# Editing a nanobody against nitrogen regulatory protein P-II

An arginine on a helix of the target, nitrogen regulatory protein P-II from Alphaproteobacteria, brought a positive charge to a site of small and aliphatic side chains bordered by polar loops. Every structure and outcome below came from computation, and none was checked by experiment.

Target: MSISATQRVRIEILVDAPLVRLVVATAKEAGVTGYTLVRALGGEGAGGAWREDRVTGAADTKMIFLSVTTTEVADQLVEAFTPLLDSHRLIVWRSMVEVIRSEKF

Starting nanobody: QVQLQESGGGLVQAGGSLRLSCKASGITVSTYFVTWYRQAPGKERELVALIDPDDVRYTVDSVKGRFTISRDNVQNTVYLEMNNLKPEDTAVYYCNALDYKELKHYWGQGTQVTVSS

Structure prediction before any mutation:
């Protein structure tokens, strides 16, 4: 087996900060073994502009859950979160990536 | 069969209080992420509060200090205690229970809260 490059799925979930524990718990049960949380500074969507503002605190803080994982685990995550997209205001996207040293993902 | 039944809504004057209940049957509510949402006419459903299986609790900033989420495991019920209610709290309130282990979720039918000025 070649270890120079391997196909994996990069999955990202934009989520309101209070819900990040739900996303992490669900991802672990689906088989995710590693992830990174990224703080979002602000953005705009169908519901209007939102922004982390240091003057007013973190009232609209969002996080991105980021993981590179197998197709099987990514599929389980998408299935788990599809019925929650509207109710929990999740934005989920994925891409195919090549990884180096695939045993870490 | 799994059911979530919300109750405790109604009409209240601004500054008043209500306690909403989400009674569960067919599941043990303490093993779920339970979320209260609300939806006002013409607006998107929005998160209000959450309690997780480890009893960690969250409320959004717009209701922080006014709303409290809690759980009674004997009654298999999650509560939303709402104090100092404002007209902008007027909405249908829903509870949702998510089993992160089986990747399933359930909704209640909602209870109307109306806050008059």
């Amino acid at each position: 087996m070649s270890i120079s490059a391997t196909q994996r799925v990069r999955i990202e979930i934009l989520v309101d900060a209070p819900l990040v524990r739900l996303v992490v718990a669900t991802a672990k049960e689906a088989g995710v073994t590693g992830y990174t949380l990224v703080r979002a500074l602000g953005g705009e969507g169908a519901g209007g502009a939102w922004r982390e503002d240091r003057v007013t605190g973190a009232a609209d803080t969002k996080m991105i859950f980021l993981s590179v994982t197998t197709t099987e685990v990514a599929d389980q995550l998408v299935e788990a979160f599809t019925p929650l997209l509207d109710s929990h205001r999740l934005i989920v996207w994925r891409s195919m990536v090549e990884v180096i040293r695939s045993e870490k993902f | 069969q799994v059911q979530l039944q919300e109750s405790g809504g109604g009409l209240v004057q601004a500054g008043g209080s209500l306690r909403l209940s989400c009674k569960a049957s067919g599941i043990t509510v303490s093993t779920y992420f339970v979320t209260w949402y609300r939806q006002a006419p013409g607006k998107e459903r929005e998160l209000v509060a959450l309690i997780d299986p480890d009893d960690v609790r969250y409320t959004v900033d717009s209701v922080k200090g006014r709303f409290t989420i809690s759980r009674d495991n004997v009654q298999n019920t999650v509560y939303l205690e709402m104090n100092n209610l404002k007209p902008e709290d007027t909405a249908v309130y829903y509870c949702n229970a998510l089993d992160y282990k089986e990747l399933k979720h359930y909704w209640g039918q909602g209870t109307q809260v109306t806050v008059s000025s």

Numbering is sequential along each chain and follows no antibody scheme. The nanobody's CDR2 met that arginine, target R21, while CDR3 lay across two helices and the framework reached target S87 and H88. Each candidate carried edits to the parent, the best nanobody so far.

## 1. D52L/L103V

D52 in CDR2 formed a salt bridge with target R21, and L103 in CDR3 touched target T26 and A80. Against the parent, predicted binding was about tied, and the parent was kept. The candidate could not be placed reliably, so the tie went unexplained.

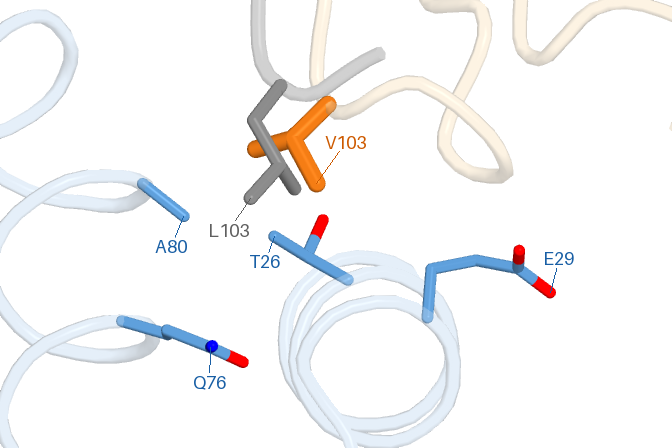
L103→V near target T26, E29, Q76 and A80, with the old side chain gray, the new one orange and the target blue. Each close-up shows one of several predicted models, with close polar atoms joined by dashes; the text goes by what most predictions agree on, which may be fewer bonds.

## 2. K101Y/L103Y

In CDR3, K101 lay against target E29, and L103 against T26 and A80. The change was predicted to hurt binding. The pose was uncertain, but the loss of a positive charge beside E29 may have contributed.

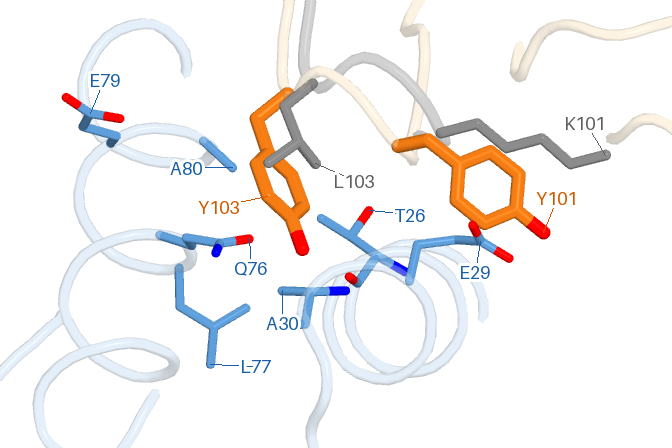
K101→Y/L103→Y laid onto the parent's pose, near target T26, E29 and A80.

## 3. F33H/L50R/Y58W

F33 in CDR1 covered target R21, L22 and A25; in CDR2, L50 grazed target L19 and Y58 met P18. For predicted binding, these edits were detrimental. No dependable pose emerged, although an arginine seemed ill-suited to a nonpolar patch near target R21.

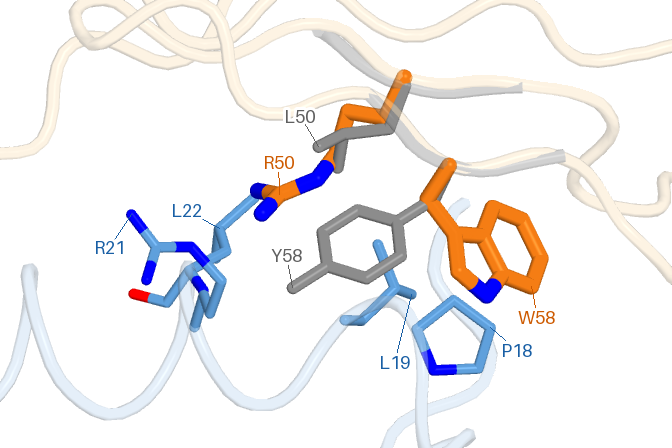
L50→R/Y58→W laid onto the parent's pose, near target P18, L19, R21 and L22.

## 4. D54Y/Y58K

D54 in CDR2 paired with target R21, and Y58 rested on target P18. The predicted advantage went to the parent. The candidate's placement was unclear, but removing an acid and adding a base near R21 was plausibly unfavorable.

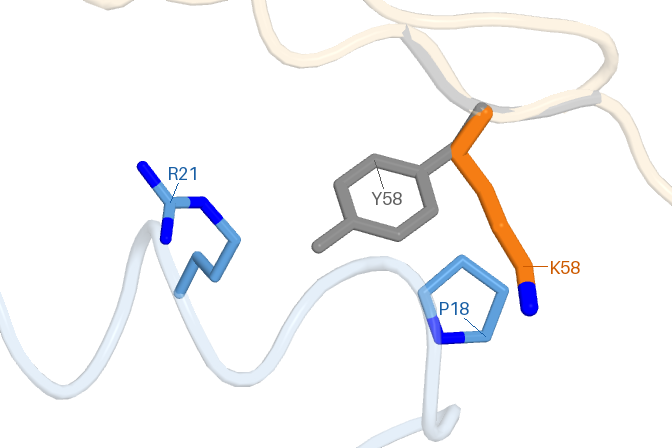
Y58→K laid onto the parent's pose, beside target P18 and R21.

## 5. D52N/Y58K

D52 balanced the charge of target R21, while Y58 contacted target P18. The change weakened predicted binding. The pose was again unresolved; asparagine keeps aspartate's shape without its charge, so electrostatics may have been responsible.

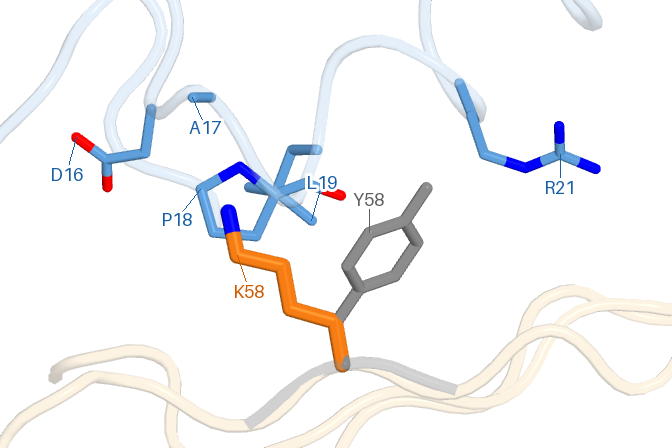
Y58→K laid onto the parent's pose, near target D16, P18, L19 and R21.

## 6. F33M/L98K

F33 touched target R21, L22 and A25, and L98 in CDR3 touched target L22 and L84. The edits were neutral for predicted binding and were not kept. In a shifted pose, M33 retained R21 and L22, while K98 reached A25 and formed a salt bridge with target E29. Binder K101 lost E29, so gains and losses may have canceled.

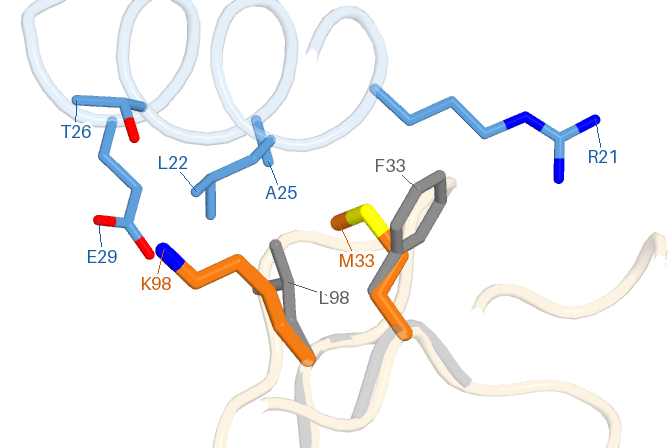
F33→M/L98→K near target R21, L22, A25 and E29, with the old binder laid onto the new pose.

## 7. V56S/L103A

V56 in CDR2 leaned on target R21, and L103 on target T26 and A80. Predicted binding was roughly level, leaving the parent in place. S56 made no lasting contact and A103 kept only A80, suggesting that the lost contacts had contributed little.

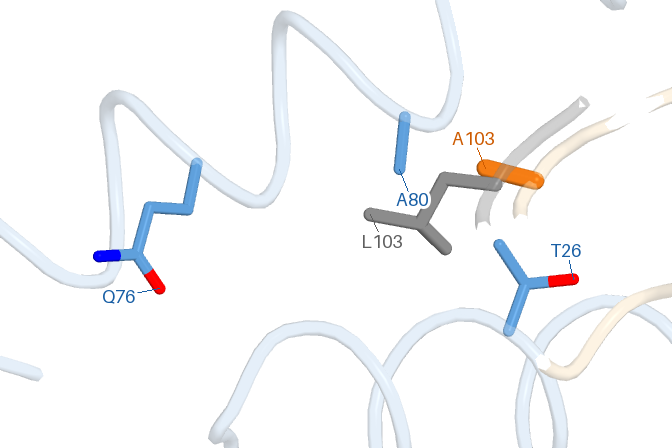
L103→A beside target T26, Q76 and A80.

## 8. L50G/D54I

L50 brushed target L19, and D54 formed a salt bridge with target R21. The change was predicted to impair binding. No pose could be trusted, but isoleucine cannot pair with arginine and glycine offers no side chain to pack.

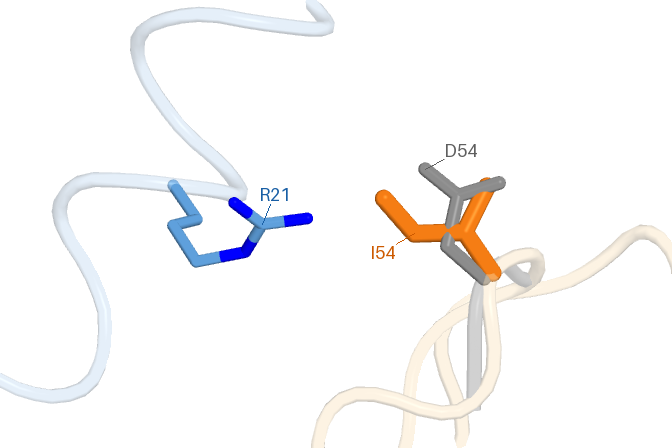
D54→I laid onto the parent's pose, beside target R21.

## 9. F33L/Y100R

F33 contacted target R21, L22 and A25, and Y100 in CDR3 spanned target A25, T26 and E29. The edits were about neutral for predicted binding and were dropped. The pose moved, leaving L33 on L22 and R100 on E29. A new salt bridge from binder R45 to target D86 perhaps offset the one lost between binder D52 and R21.

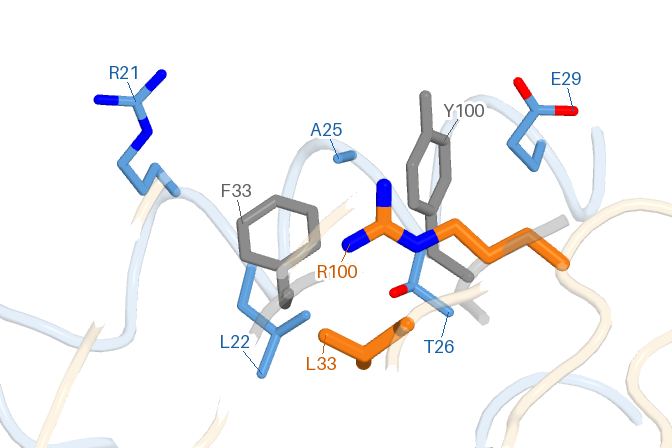
F33→L/Y100→R near target R21, L22, A25, T26 and E29.

## 10. L50V/L98T/H105N

L50 skimmed target L19; in CDR3, L98 touched target L22 and L84, and H105 touched P83 and L84. The candidate held a large predicted advantage and became the parent. V50 settled against target P18 and L19, T98 kept L22 and hydrogen-bonded to target H88, and N105 bonded to the backbone of P83. Binder R45 also gained hydrogen bonds to the backbone of target D86 and S87. Shorter side chains probably allowed a closer, more polar fit, though no edit was isolated.

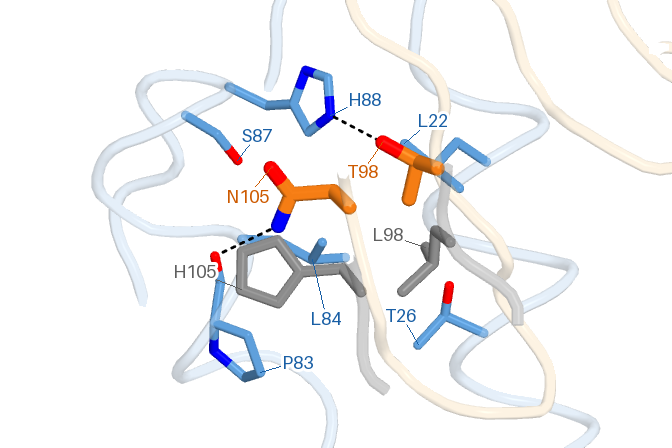
L98→T/H105→N near target L22, P83, L84, S87 and H88.

## 11. Y58F/N105G

Y58 lay on target P18, and N105 hydrogen-bonded to the backbone of target P83. The change was predicted to hurt binding greatly. F58 touched P18 and R21, but G105 had no persistent contact, and binder Y37 lost target H88. The missing hydrogen bonds were the likely cost.

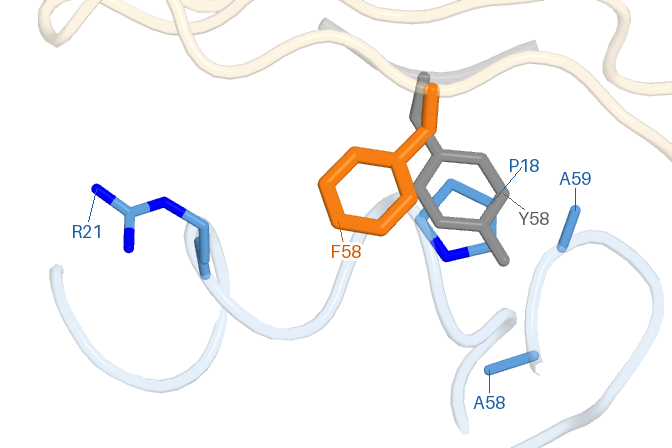
Y58→F near target P18, R21, A58 and A59.

## 12. V50T/T59L/K101R

V50 contacted target P18 and L19, T59 in CDR2 had no stable partner, and K101 touched target E29. For predicted binding, the edits were detrimental. T50 kept only P18, L59 remained unengaged, and R101 stayed on E29. A hydroxyl may have suited the nonpolar patch less well than valine's methyl.

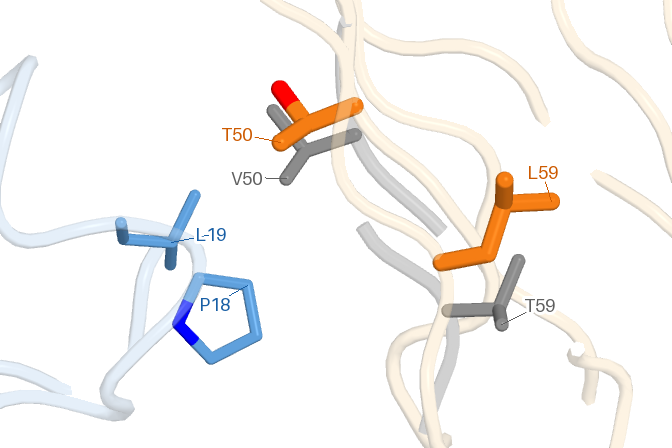
V50→T/T59→L with target P18 and L19.

## 13. Y100D/N105H

Y100 covered target A25 and T26, and N105 bonded to the backbone of target P83. The parent was predicted to bind far better. D100 touched only A25, and H105 met P83 without the hydrogen bond. That loss, or an acid close to target E29, could have been responsible.

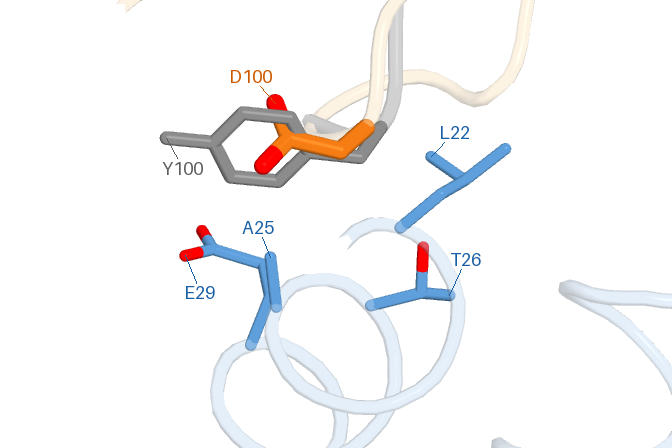
Y100→D near target L22, A25, T26 and E29.

## 14. F33L/T35W/L103M

F33 sat on target R21, L22 and A25, T35 in CDR1 lightly touched target L19 and H88, and L103 met target A80. The change sharply reduced predicted binding. The pose was undetermined; since F33→L had been tolerated in an earlier background, crowding by tryptophan was a plausible cause.

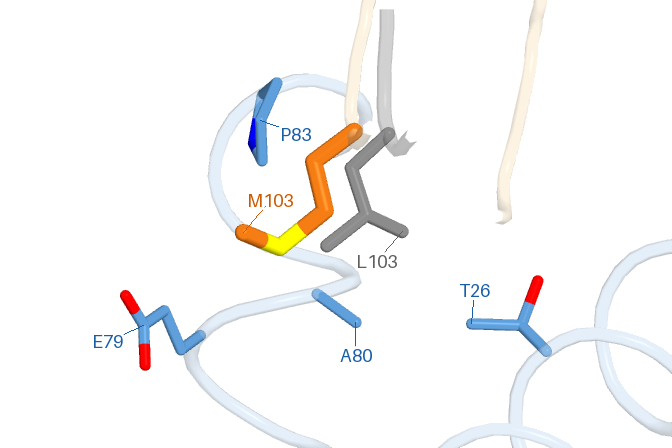
L103→M near target T26, E79, A80 and P83.

## 15. V56Y/L103Q

V56 touched target R21, and L103 touched target A80. The edits were beneficial for predicted binding and were carried forward. Y56 and Q103 kept the same partners, while binder E44 and V60 reached target G47 and A59, respectively. An aromatic ring may have suited the arginine, but the contacts did not settle the cause.

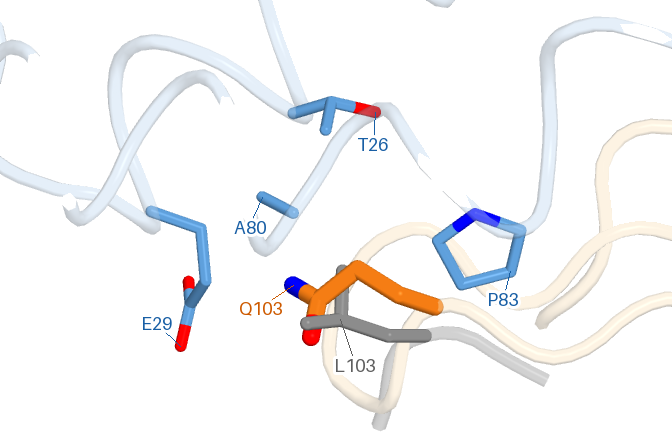
L103→Q near target T26, E29, A80 and P83.

## 16. F33Y/Y56F/N96D

F33 contacted target R21, L22 and A25, Y56 lay against R21, and N96 in CDR3 hydrogen-bonded to target H88. Predicted binding strongly favored the parent. Y33 lost A25, F56 kept R21, and D96 only grazed target S87 and H88. Binder Y37 and N105 also lost their hydrogen bonds to H88 and P83, suggesting a disrupted polar network.

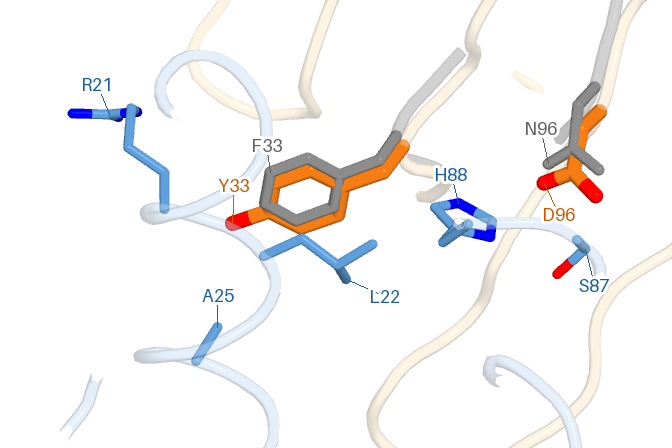
F33→Y/N96→D near target R21, L22, A25, S87 and H88.

## 17. Y58A/E102T

Y58 touched target P18 and R21, whereas E102 in CDR3 had no consistent contact. The change helped predicted binding and was kept. A58 retained P18, and T102 remained unengaged. Binder L47, D61 and Q103 gained target D16, A59 and L84, respectively, though binder V60 lost A59 and Y100 lost T26. Removing the ring may have let the framework settle closer, but either edit could have contributed.

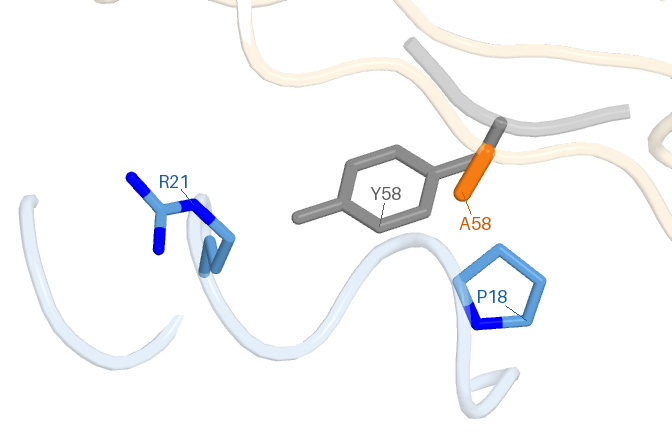
Y58→A beside target P18 and R21.

## What the predictions favor

The last candidate was the best overall, with a confidently modelled interface and far better predicted binding than the start. It carried L50→V/V56→Y/Y58→A/L98→T/E102→T/L103→Q/H105→N.

Final nanobody: QVQLQESGGGLVQAGGSLRLSCKASGITVSTYFVTWYRQAPGKERELVAVIDPDDYRATVDSVKGRFTISRDNVQNTVYLEMNNLKPEDTAVYYCNATDYKTQKNYWGQGTQVTVSS

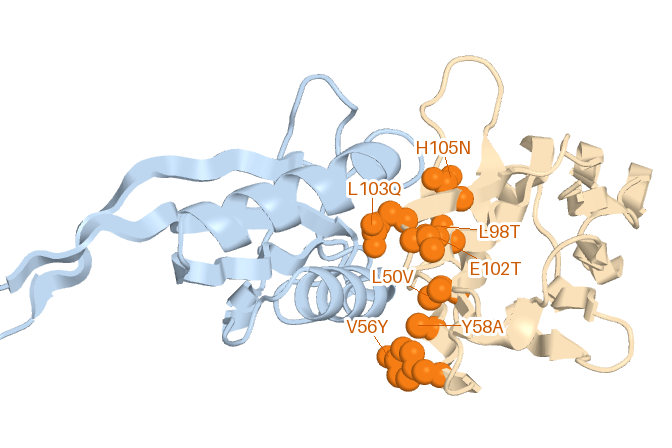
The final complex, with the target pale blue, the binder pale orange and the edited side chains as orange spheres.

The predictions favored short polar side chains at binder positions 96, 98 and 105. With Y37 and R45, these hydrogen-bonded to target H88 and the backbone of P83, D86 and S87. Target R21 was best served by the acids D52 and D54, flanked by F33 and Y56. Small nonpolar residues at binder positions 50 and 58 suited target P18 and L19, while Y100, K101 and Q103 covered the helical surface around target A25, E29 and A80.

Because edits came in groups, these preferences remained inferences. The predictions argued against removing D54, placing lysine at 58, and putting bulk at 35 or an acid at 96 or 100. Above all, every candidate that lost the hydrogen bond from binder N105 to target P83 fared far worse.